Biochemist: The target is TusA, a small sulfurtransferase. Its sequence is MRDFDLEIDARGLLCPLPVLRLRKRIADLAPGQVACLIADDPAAHVDVPHFCAEAGYTFEGSDDQDDGTAFFVRRG

The starting binder is an antibody Fv: VH: QVQLVQSGAEVKKPGASVKVSCKASGYTFYKYIIHWVRQAPGQGLEWMGRIIFKLGVAKYAPRLQDRVTMTRDTSTSTVYMELSSLRSEDTAVYYCARIFFFGKDYWGQGTTVTVSS VL: DVVMTQSPLSLPVTLGQPASISCKSSQSLTEDYEEEVLNWFQQRPGQSPRRLIYWASKLESGVPDRFSGSGSGTDFTLKISRVEAEDVGVYYCMQDLGFPYTFGQGTRLEIK

Predicted starting complex, target first:
């Protein structure tokens, strides 16, 4: 439903690995583009917003799905 | 500013349980993951587990998982660590901490638990 | 569990001189996701620990730049370029790549 420019699959990874994968992959986007991180470690609900705050990116919310949660991050 | 304040020192007998509290002040604390780390006298640090404050979900070090329980109370911004079936080897200072994968970490002042007969 | 082994365990250093602490992990801490998943903590006498370095080489905010970290794979080093009196304490490496998270046994730094 939400638009995004890059999908990043981090299912099966535990903290801090989903955010490290997000950090690496989102650097390839232009400012203003959106990454969709799919993670199933519940720590991502805390880690992703905190990463955005520290990195100067925008956390645009999350959508739960059957096999995890999709987190939407706009590169600043 | 984030501040973590732990409950006072405890003296316990072997076989008992101890429950240590860690109360946060500061708006952002209750959005974090809280770790528990202990330190036996003259020894190093041992990671015990973590609790995701918002969700109330915890994950424990396998060596302790049968004896440790971590809980939280959202209304008081407090996390708890309970260790049961205490042994003399559990004598330690117990720390709660917000340890983020990057960014400033915050630690409680520590709670001394002494297990003696 | 990933075993973290520090050396030396005791490190007497002359004030103003460099210090170097080694940390070795029982398995690689390098991931495809960019950084070495290795932290350094300092515990001053009578105080709670605090982090100095994350991701092997990144300096935590508010930590003096005389501290630096390096290494990759299984071998990591914390360096203090010029030891000051306030640097007395115990230094721990910690990995958070593999569950459970584990610390090294610590290196006690003292002024001789």
């Amino acid at each position: 439903m939400r638009d995004f420019d890059l999908e990043i699959d981090a299912r099966g990874l535990l903290c801090p690995l989903p955010v490290l994968r997000l950090r690496k992959r989102i650097a390839d986007l232009a400012p203003g583009q959106v990454a969709c991180l799919i993670a199933d470690d519940p720590a991502a609900h805390v880690d992703v917003p905190h990463f955005c705050a520290e990195a100067g990116y925008t956390f645009e919310g999350s959508d739960d799905q059957d096999d995890g949660t999709a987190f939407f991050v706009r590169r600043g | 500013q984030v501040q973590l304040v732990q409950s006072g020192a405890e003296v316990k007998k072997p076989g008992a349980s101890v429950k240590v509290s860690c109360k946060a002040s500061g708006y952002t604390f209750y959005k974090y993951i809280i770790h528990w780390v202990r330190q036996a006298p003259g020894q190093g640090l041992e990671w015990m587990g973590r609790i995701i404050f918002k969700l109330g979900v915890a994950k424990y070090a396998p060596r302790l998982q049968d004896r440790v329980t971590m809980t939280r109370d959202t209304s008081t911004s407090t996390v708890y660590m309970e260790l049961s079936s205490l042994r003399s080897e559990d004598t330690a200072v117990y720390y709660c901490a917000r340890i983020f994968f990057f960014g400033k970490d915050y630690w409680g002042q520590g709670t001394t638990v002494t297990v003696s007969s | 569990d990933v075993v973290m082994t520090q050396s030396p365990l005791s490190l007497p250093v002359t004030l103003g001189q460099p210090a170097s602490i080694s940390c070795k992990s029982s398995q690689s801490l390098t991931e495809d996701y960019e950084e070495e998943v290795l932290n350094w903590f300092q515990q001053r006498p009578g105080q709670s620990p605090r982090r100095l370095i994350y991701w092997a080489s990144k300096l935590e905010s508010g930590v003096p730049d005389r501290f630096s970290g390096s290494g990759s794979g299984t071998d990591f080093t914390l360096k203090i370029s010029r030891v000051e009196a306030e640097d007395v304490g115990v230094y721990y490496c910690m990995q958070d790549l593999g569950f459970p998270y584990t610390f090294g046994q610590g290196t006690r730094l003292e002024i001789k």

Where does it sit?

Structural biologist: On a mostly helical surface around the target's Cys15 and Pro16 loop, where nonpolar and charged residues mix. Every structure and binding outcome here comes from a prediction model, with nothing measured. Binder residues carry HC or LC, for heavy or light chain, and unprefixed residues are the target's. Numbering runs sequentially along each chain.

Biochemist: Each round is compared with the baseline, the best design so far. Does LC p.Phe99Leu reduce affinity?

Structural biologist: No, predicted affinity seems steady. The phenylalanine only grazes target Leu14, while leucine rests against it. That closer nonpolar contact brings no clear advantage, so the baseline stays.

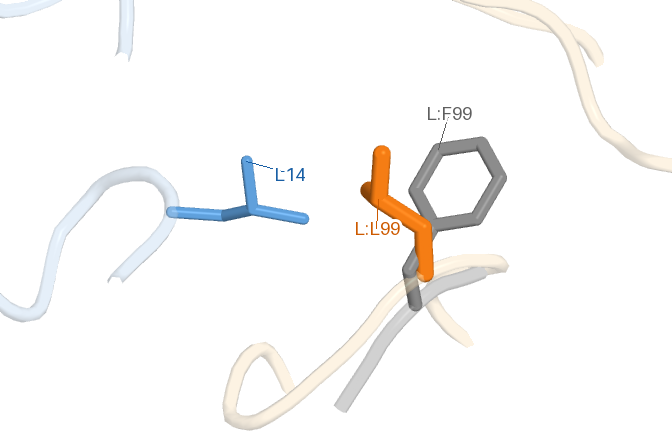
LC p.Phe99Leu beside target Leu14, with the old side chain gray, the new one orange and the target blue. These views use one predicted model apiece and draw its polar contacts as dashes; a bond that most other predictions lack is treated as absent in the text.

Biochemist: How does HC p.Arg50Val compare with the baseline?

Structural biologist: It probably underperforms. This CDR-H2 arginine forms a salt bridge with target Asp41, and with valine the binder has no reliable placement. Losing the charge pair is a plausible cause. Arginine stays.

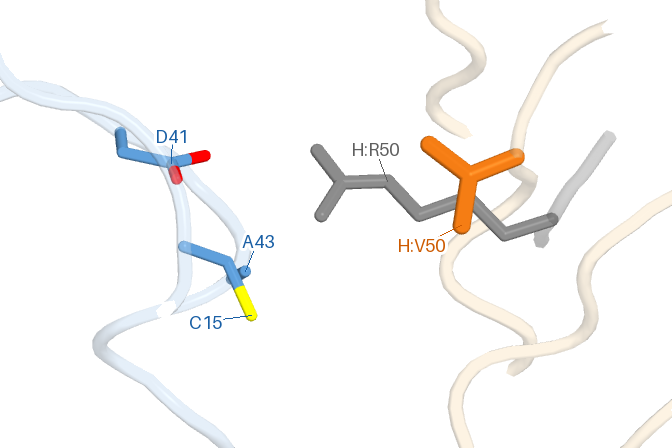
HC p.Arg50Val with target Cys15, Asp41 and Ala43.

Biochemist: Do HC p.Tyr32Arg, HC p.Ile33Arg and LC p.Tyr33Asp together improve binding?

Structural biologist: No, predicted binding is far worse. In the baseline, HC Tyr32 lies against His50, HC Ile33 covers Ala43 and Val46, and LC Tyr33 touches Leu20 and hydrogen-bonds to Arg21. Charges may disrupt that packing, but the new pose is uncertain and no single change can be blamed.

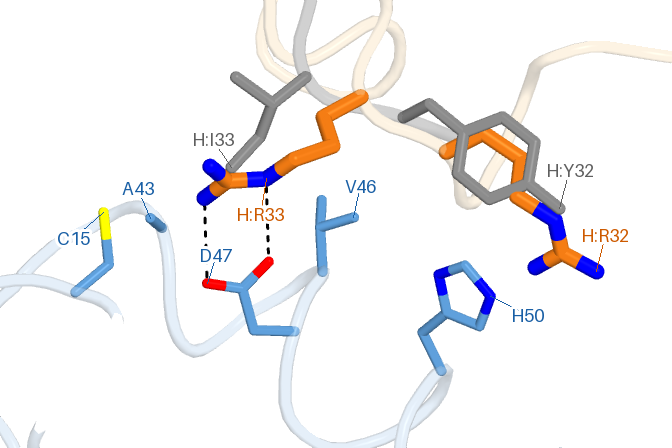
HC p.Ile33Arg and HC p.Tyr32Arg with target Ala43, Val46 and His50.

Biochemist: Do HC p.Ile52Phe, HC p.Phe102Lys and LC p.Tyr33Leu reduce affinity?

Structural biologist: Yes, modelled affinity falls sharply. HC Ile52 normally fits against Pro42 and Ala43, and HC Phe102 against Phe51 and Glu54. The set adds bulk at the first site, swaps a ring for a charge at the second, and removes the LC tyrosine bonded to Arg21. Any of these could matter, and no dependable pose emerges.

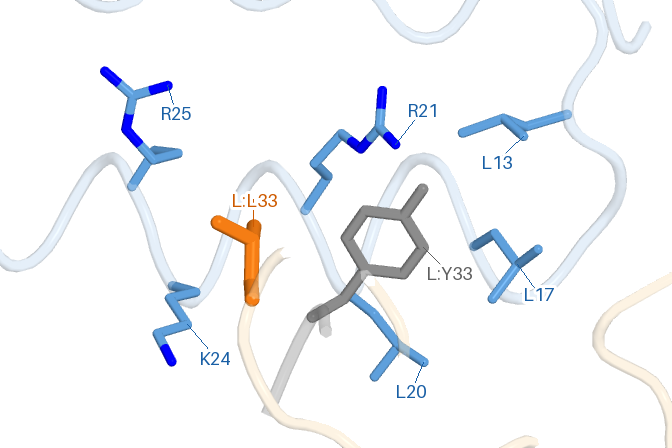
LC p.Tyr33Leu with target Leu17, Leu20 and Arg21.

Biochemist: Weigh HC p.Arg50Lys plus LC p.Tyr33Arg against the baseline.

Structural biologist: The pair is expected to underperform badly, and its placement is unresolved. Lysine keeps the positive charge but may not reach Asp41 as arginine does. The new LC arginine replaces a partner of target Arg21 and might repel it. This round cannot separate those possibilities.

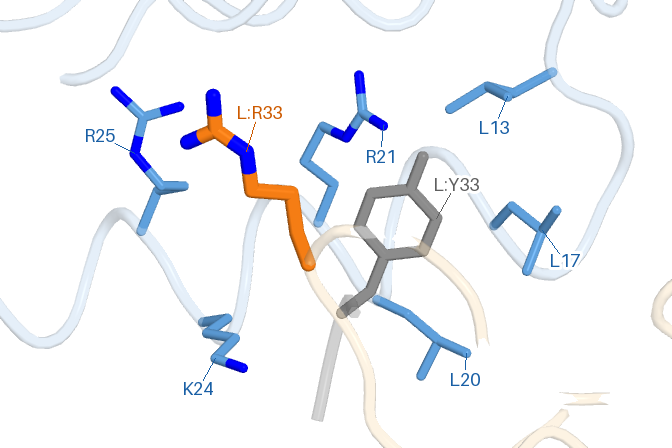
LC p.Tyr33Arg with target Arg21, Lys24 and Arg25.

Biochemist: Do HC p.Phe100Tyr and LC p.Tyr33His improve binding?

Structural biologist: No, they're predicted to be roughly neutral. In CDR-H3, HC Tyr100 keeps the His50 contact and adds hydrogen bonds to the backbone of His50 and Phe51. LC His33, however, loses the tyrosine's hold on Leu20 and Arg21. Gain and loss may cancel, and neither change is kept.

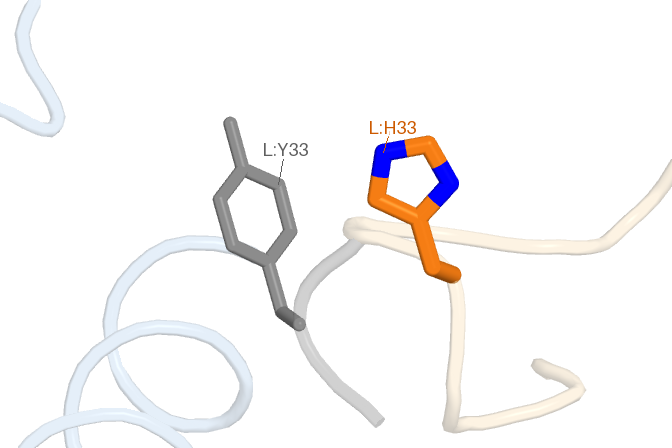
LC p.Tyr33His, with the old binder laid onto the new pose and no target residue near enough to draw.

Biochemist: Do HC p.Val57Leu and HC p.Lys59Gly reduce affinity?

Structural biologist: No, computed affinity seems unchanged. In CDR-H2, the longer leucine settles against Pro42, which valine only brushed, while glycine gives up lysine's faint contact with Leu14. LC Glu35 also meets Leu20. The starting design remains the baseline.

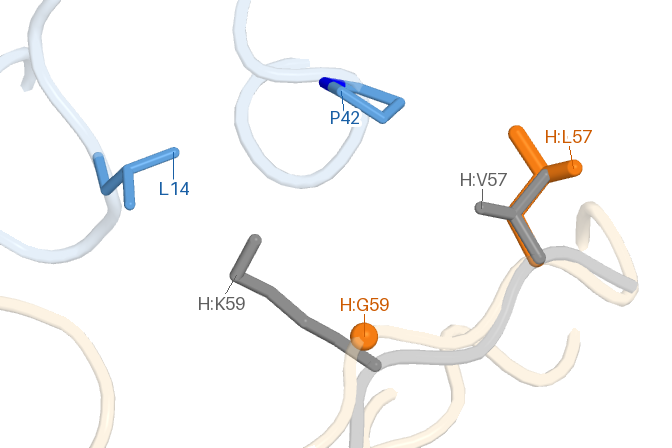
HC p.Val57Leu and HC p.Lys59Gly with target Leu14 and Pro42.

Biochemist: How does LC p.Asp96Leu fare?

Structural biologist: It probably outperforms the baseline. Both side chains contact Pro16 from CDR-L3, but leucine offers that nonpolar ring a matching surface and presumably avoids the cost of burying a charge. Elsewhere, HC Phe101 gains contact with Cys15, HC Phe102 with Val19, and LC Tyr33 with Leu17. This becomes the baseline.

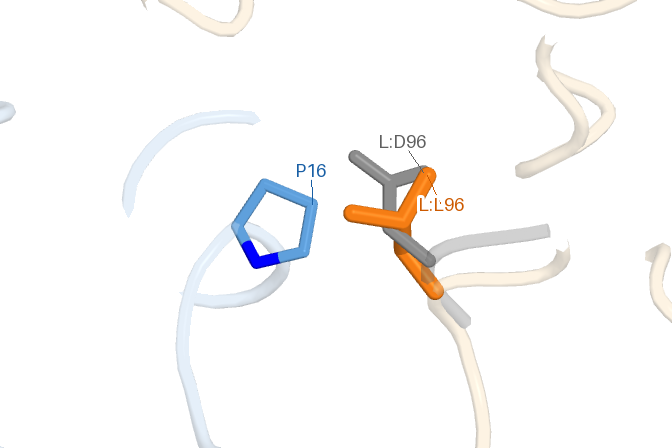
LC p.Asp96Leu with target Pro16.

Biochemist: Do HC p.Ile33Trp and HC p.Phe101Ile improve binding?

Structural biologist: No, they make predicted binding worse. HC Trp33 keeps Ala43 but trades Val46 for Cys15, and HC Ile101 keeps Pro16 but loses Cys15. The salt bridge from LC Asp32 to Arg21 also goes. Both replacements are hydrophobic, so shape may be the problem. Neither is kept.

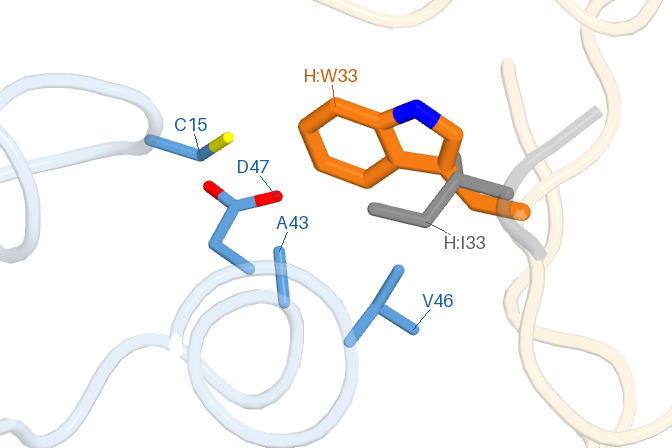
HC p.Ile33Trp with target Cys15, Ala43 and Val46.

Biochemist: Does HC p.Ile52Tyr reduce affinity?

Structural biologist: Yes, predicted affinity drops steeply. Isoleucine sits against Pro42 and Ala43, whereas the tyrosine variant cannot be placed with confidence. I infer that there is too little room for an aromatic ring, which would also fit the earlier set with phenylalanine here.

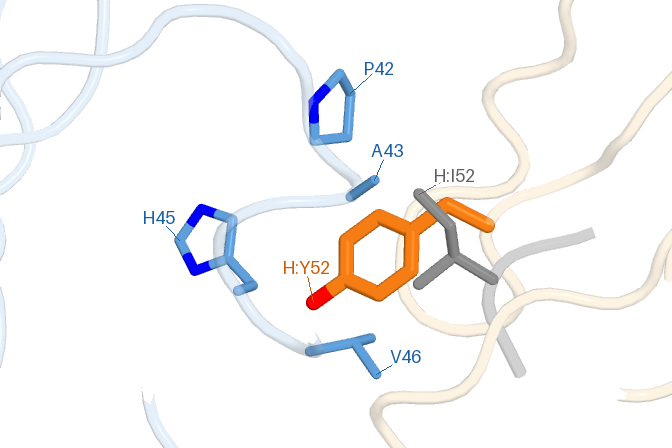
HC p.Ile52Tyr with target Pro42, Ala43, His45 and Val46.

Biochemist: Evaluate HC p.Lys31Asp, HC p.Lys54Leu and LC p.Tyr33Glu together.

Structural biologist: They probably outperform the baseline. HC Asp31 touches Val46, replacing a backbone hydrogen bond to His50. HC position 54 has no lasting target contact before or after. LC Glu33 lies against Lys24, whereas tyrosine covered Leu17, Leu20 and Arg21. HC Phe29 takes over from HC Tyr32 at His50, and LC Glu31 replaces LC Asp32 in pairing with Arg21.

Extra negative charge in CDR-L1 may suit this basic helix, but no change is isolated. All three enter the baseline.

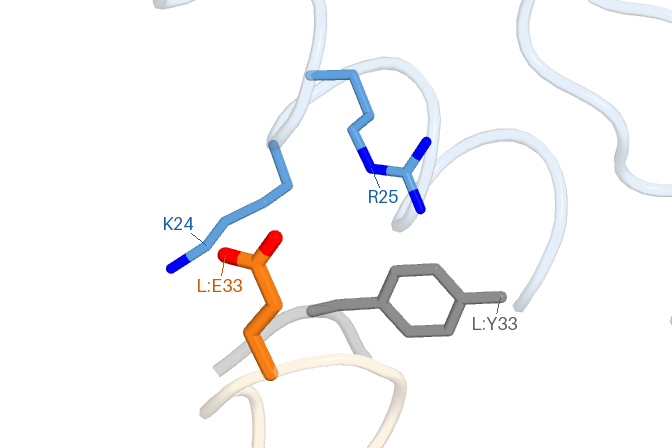
LC p.Tyr33Glu with target Lys24 and Arg25, the old binder laid onto the new pose.

Biochemist: Does LC p.Leu97Trp improve binding?

Structural biologist: No, it's computed to be about neutral. Leucine rests on Leu17, which the larger tryptophan only skims. HC Phe29 leaves His50, but HC Tyr30 meets Pro49 and His50, and LC Asp32 pairs with Arg21 again, perhaps compensating. Leucine stays.

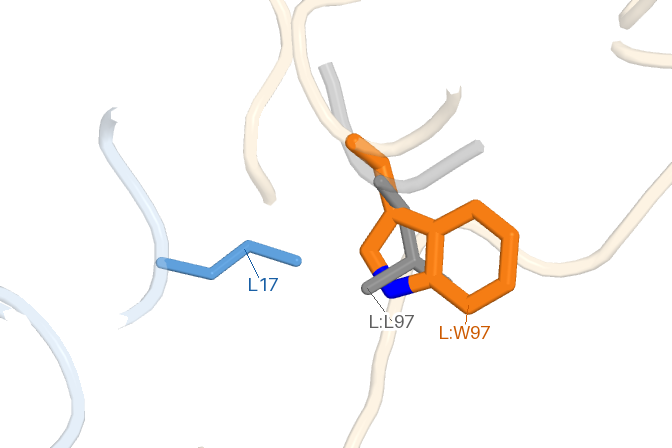
LC p.Leu97Trp with target Leu17.

Biochemist: Does HC p.Ile52Lys reduce affinity?

Structural biologist: Yes, modelled affinity decreases greatly. Isoleucine's fit against Pro42 and Ala43 gives way to an uncertain pose. Those nonpolar side chains offer lysine no countercharge, so this spot seems to prefer something compact and hydrophobic.

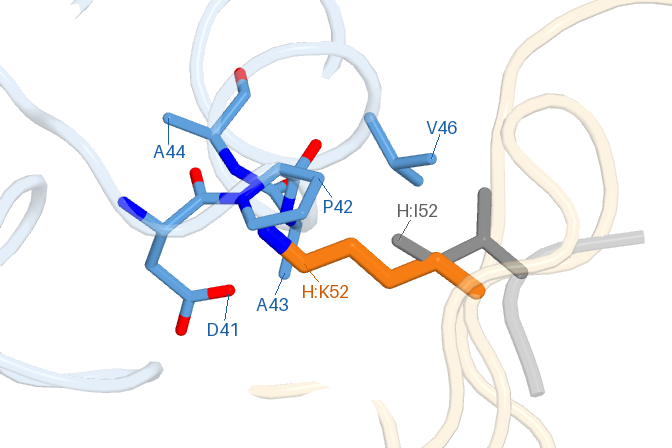
HC p.Ile52Lys laid onto the earlier design's pose, with target Asp41, Pro42 and Ala43.

Biochemist: How do HC p.Leu55Val, HC p.Phe101Pro and LC p.Tyr101Arg compare with the baseline?

Structural biologist: They probably underperform it by a wide margin. HC Leu55 contacts His45, while valine scarcely reaches Pro42. Yet HC Pro101 retains Pro16 and Asp47 and adds Val19, and LC Arg101 preserves the hydrogen bond to the Cys15 backbone. HC Phe100 gains Val46 as HC Phe29 loses His50. These contacts don't explain so large a decline, though proline might strain CDR-H3.

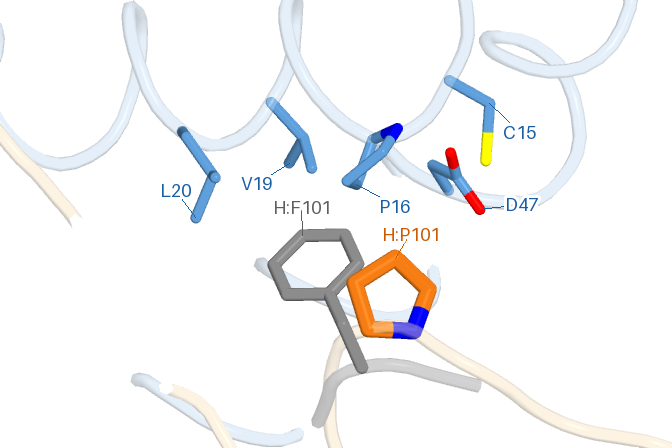
HC p.Phe101Pro with target Pro16, Val19 and Asp47.

Biochemist: Does LC p.Phe99Tyr improve binding?

Structural biologist: No, binding is predicted to worsen. In this baseline the phenylalanine lies against Leu14, but tyrosine hardly meets it, and HC Lys59 loses Leu14 too. The hydroxyl may be unwelcome beside a nonpolar residue, consistent with leucine being tolerated earlier, although contacts also shift elsewhere. Phenylalanine stays.

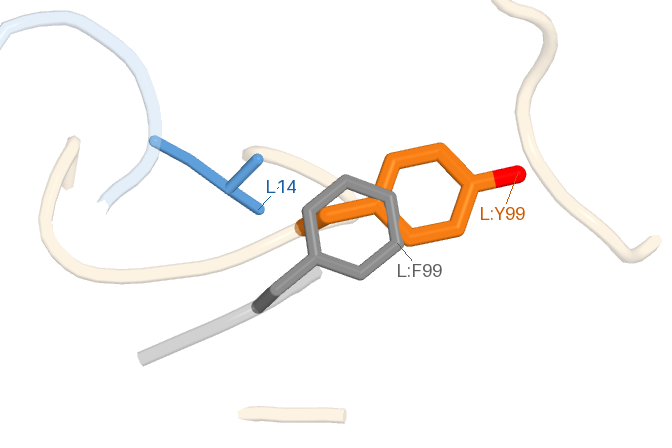
LC p.Phe99Tyr with target Leu14.

Biochemist: Do HC p.Ile52Val and LC p.Glu35Tyr reduce affinity?

Structural biologist: No, predicted affinity seems to increase. Valine, compact and branched like isoleucine, keeps Pro42 and Ala43, and HC Val57 joins it at Pro42. LC Tyr35 replaces glutamate's salt bridge to Arg23 with a hydrogen bond, lies across Leu20 and Lys24, and bonds to the Lys24 backbone. LC Lys58 is no longer near the like-charged Arg23, though LC Leu97 loses Leu17. Tyrosine's broader contact may help, but credit belongs to the pair, and both carry forward.

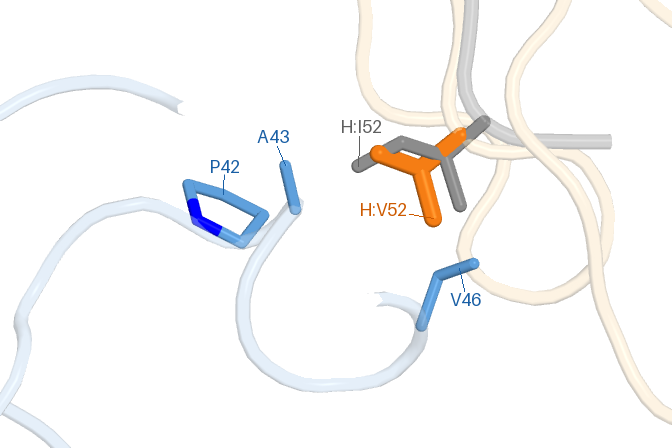
HC p.Ile52Val with target Pro42, Ala43 and Val46.

Biochemist: Evaluate LC p.Trp55Leu against that baseline.

Structural biologist: It probably does better, and it is kept. In CDR-L2, tryptophan touches Leu20 and Arg23, while leucine touches only Leu20. LC Leu97 regains Leu17, but LC Tyr35 loses its hydrogen bond to Arg23, and LC Lys58 approaches that arginine again. A smaller side chain may ease the fit, though these mixed contacts don't clearly explain the gain.

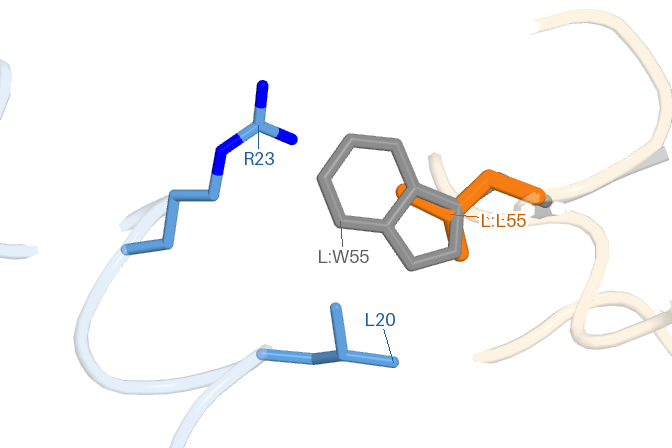
LC p.Trp55Leu with target Leu20 and Arg23.

Biochemist: Does HC p.Phe102Tyr improve binding?

Structural biologist: No, the prediction is roughly neutral. Phenylalanine contacts Val19, Leu20, Arg23 and Phe51, while tyrosine contacts Phe51 and Glu54. Either ring seems acceptable at this partly polar spot, and the baseline stands.

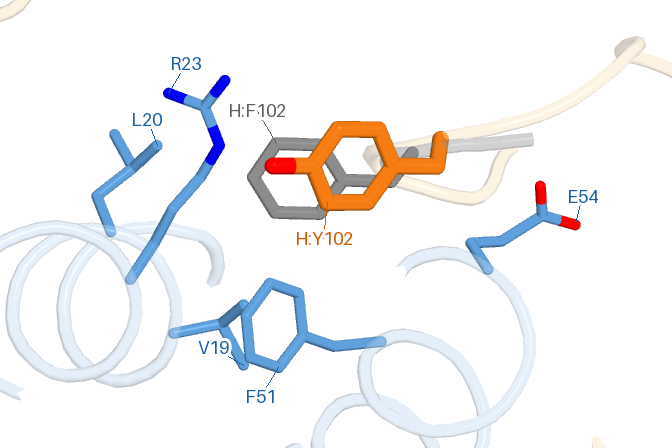
HC p.Phe102Tyr with target Val19, Leu20, Arg23, Phe51 and Glu54.

Biochemist: Which design is best overall?

Structural biologist: The one combining HC p.Lys31Asp, HC p.Ile52Val and HC p.Lys54Leu with LC p.Tyr33Glu, LC p.Glu35Tyr, LC p.Trp55Leu and LC p.Asp96Leu. It is predicted to be far better than the start, with a confidently modelled interface. Its sequence is VH: QVQLVQSGAEVKKPGASVKVSCKASGYTFYDYIIHWVRQAPGQGLEWMGRIVFLLGVAKYAPRLQDRVTMTRDTSTSTVYMELSSLRSEDTAVYYCARIFFFGKDYWGQGTTVTVSS VL: DVVMTQSPLSLPVTLGQPASISCKSSQSLTEDEEYEVLNWFQQRPGQSPRRLIYLASKLESGVPDRFSGSGSGTDFTLKISRVEAEDVGVYYCMQLLGFPYTFGQGTRLEIK

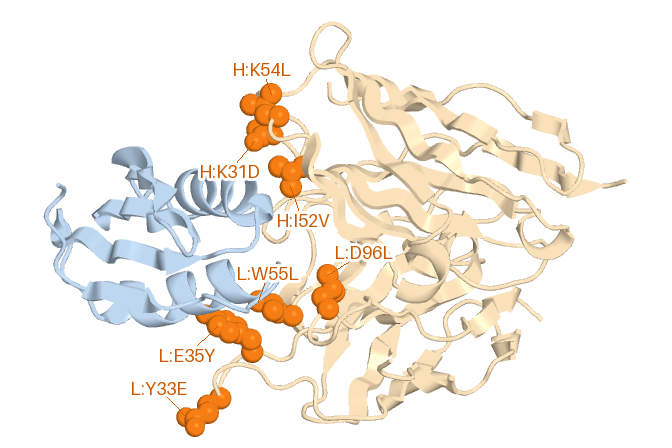
The whole final complex, with the target pale blue, the binder pale orange and side chains that differ from the start as orange spheres.

Biochemist: So what does this target want from a binder?

Structural biologist: The predictions favor nonpolar cover from Leu14 to Leu20. The clearest case is leucine rather than aspartate at LC 96, against Pro16. LC Phe99 covers Leu14, LC Leu97 covers Leu17, and leucine is preferred to tryptophan at LC 55, beside Leu20. HC Phe100, HC Phe101 and HC Phe102 spread aromatic rings from Pro16 across to His50 and Phe51, while LC Tyr101 hydrogen-bonds to the Cys15 backbone.

Near Pro42 and Ala43, they favor valine or isoleucine at HC 52, alongside HC Ile33, with HC Arg50 pairing with Asp41. Along the basic helix, acidic LC Glu31 and LC Asp32 meet Arg21 and Arg25, and LC Tyr35 lies over Leu20 and Lys24, though none of those three is tested alone.

They argue against tyrosine or lysine at HC 52, valine at HC 50 and tyrosine at LC 99. With less certainty, because the changes come in groups, they also discourage charge or bulk at HC 33, arginine at LC 33, and removing the aromatic rings of CDR-H3.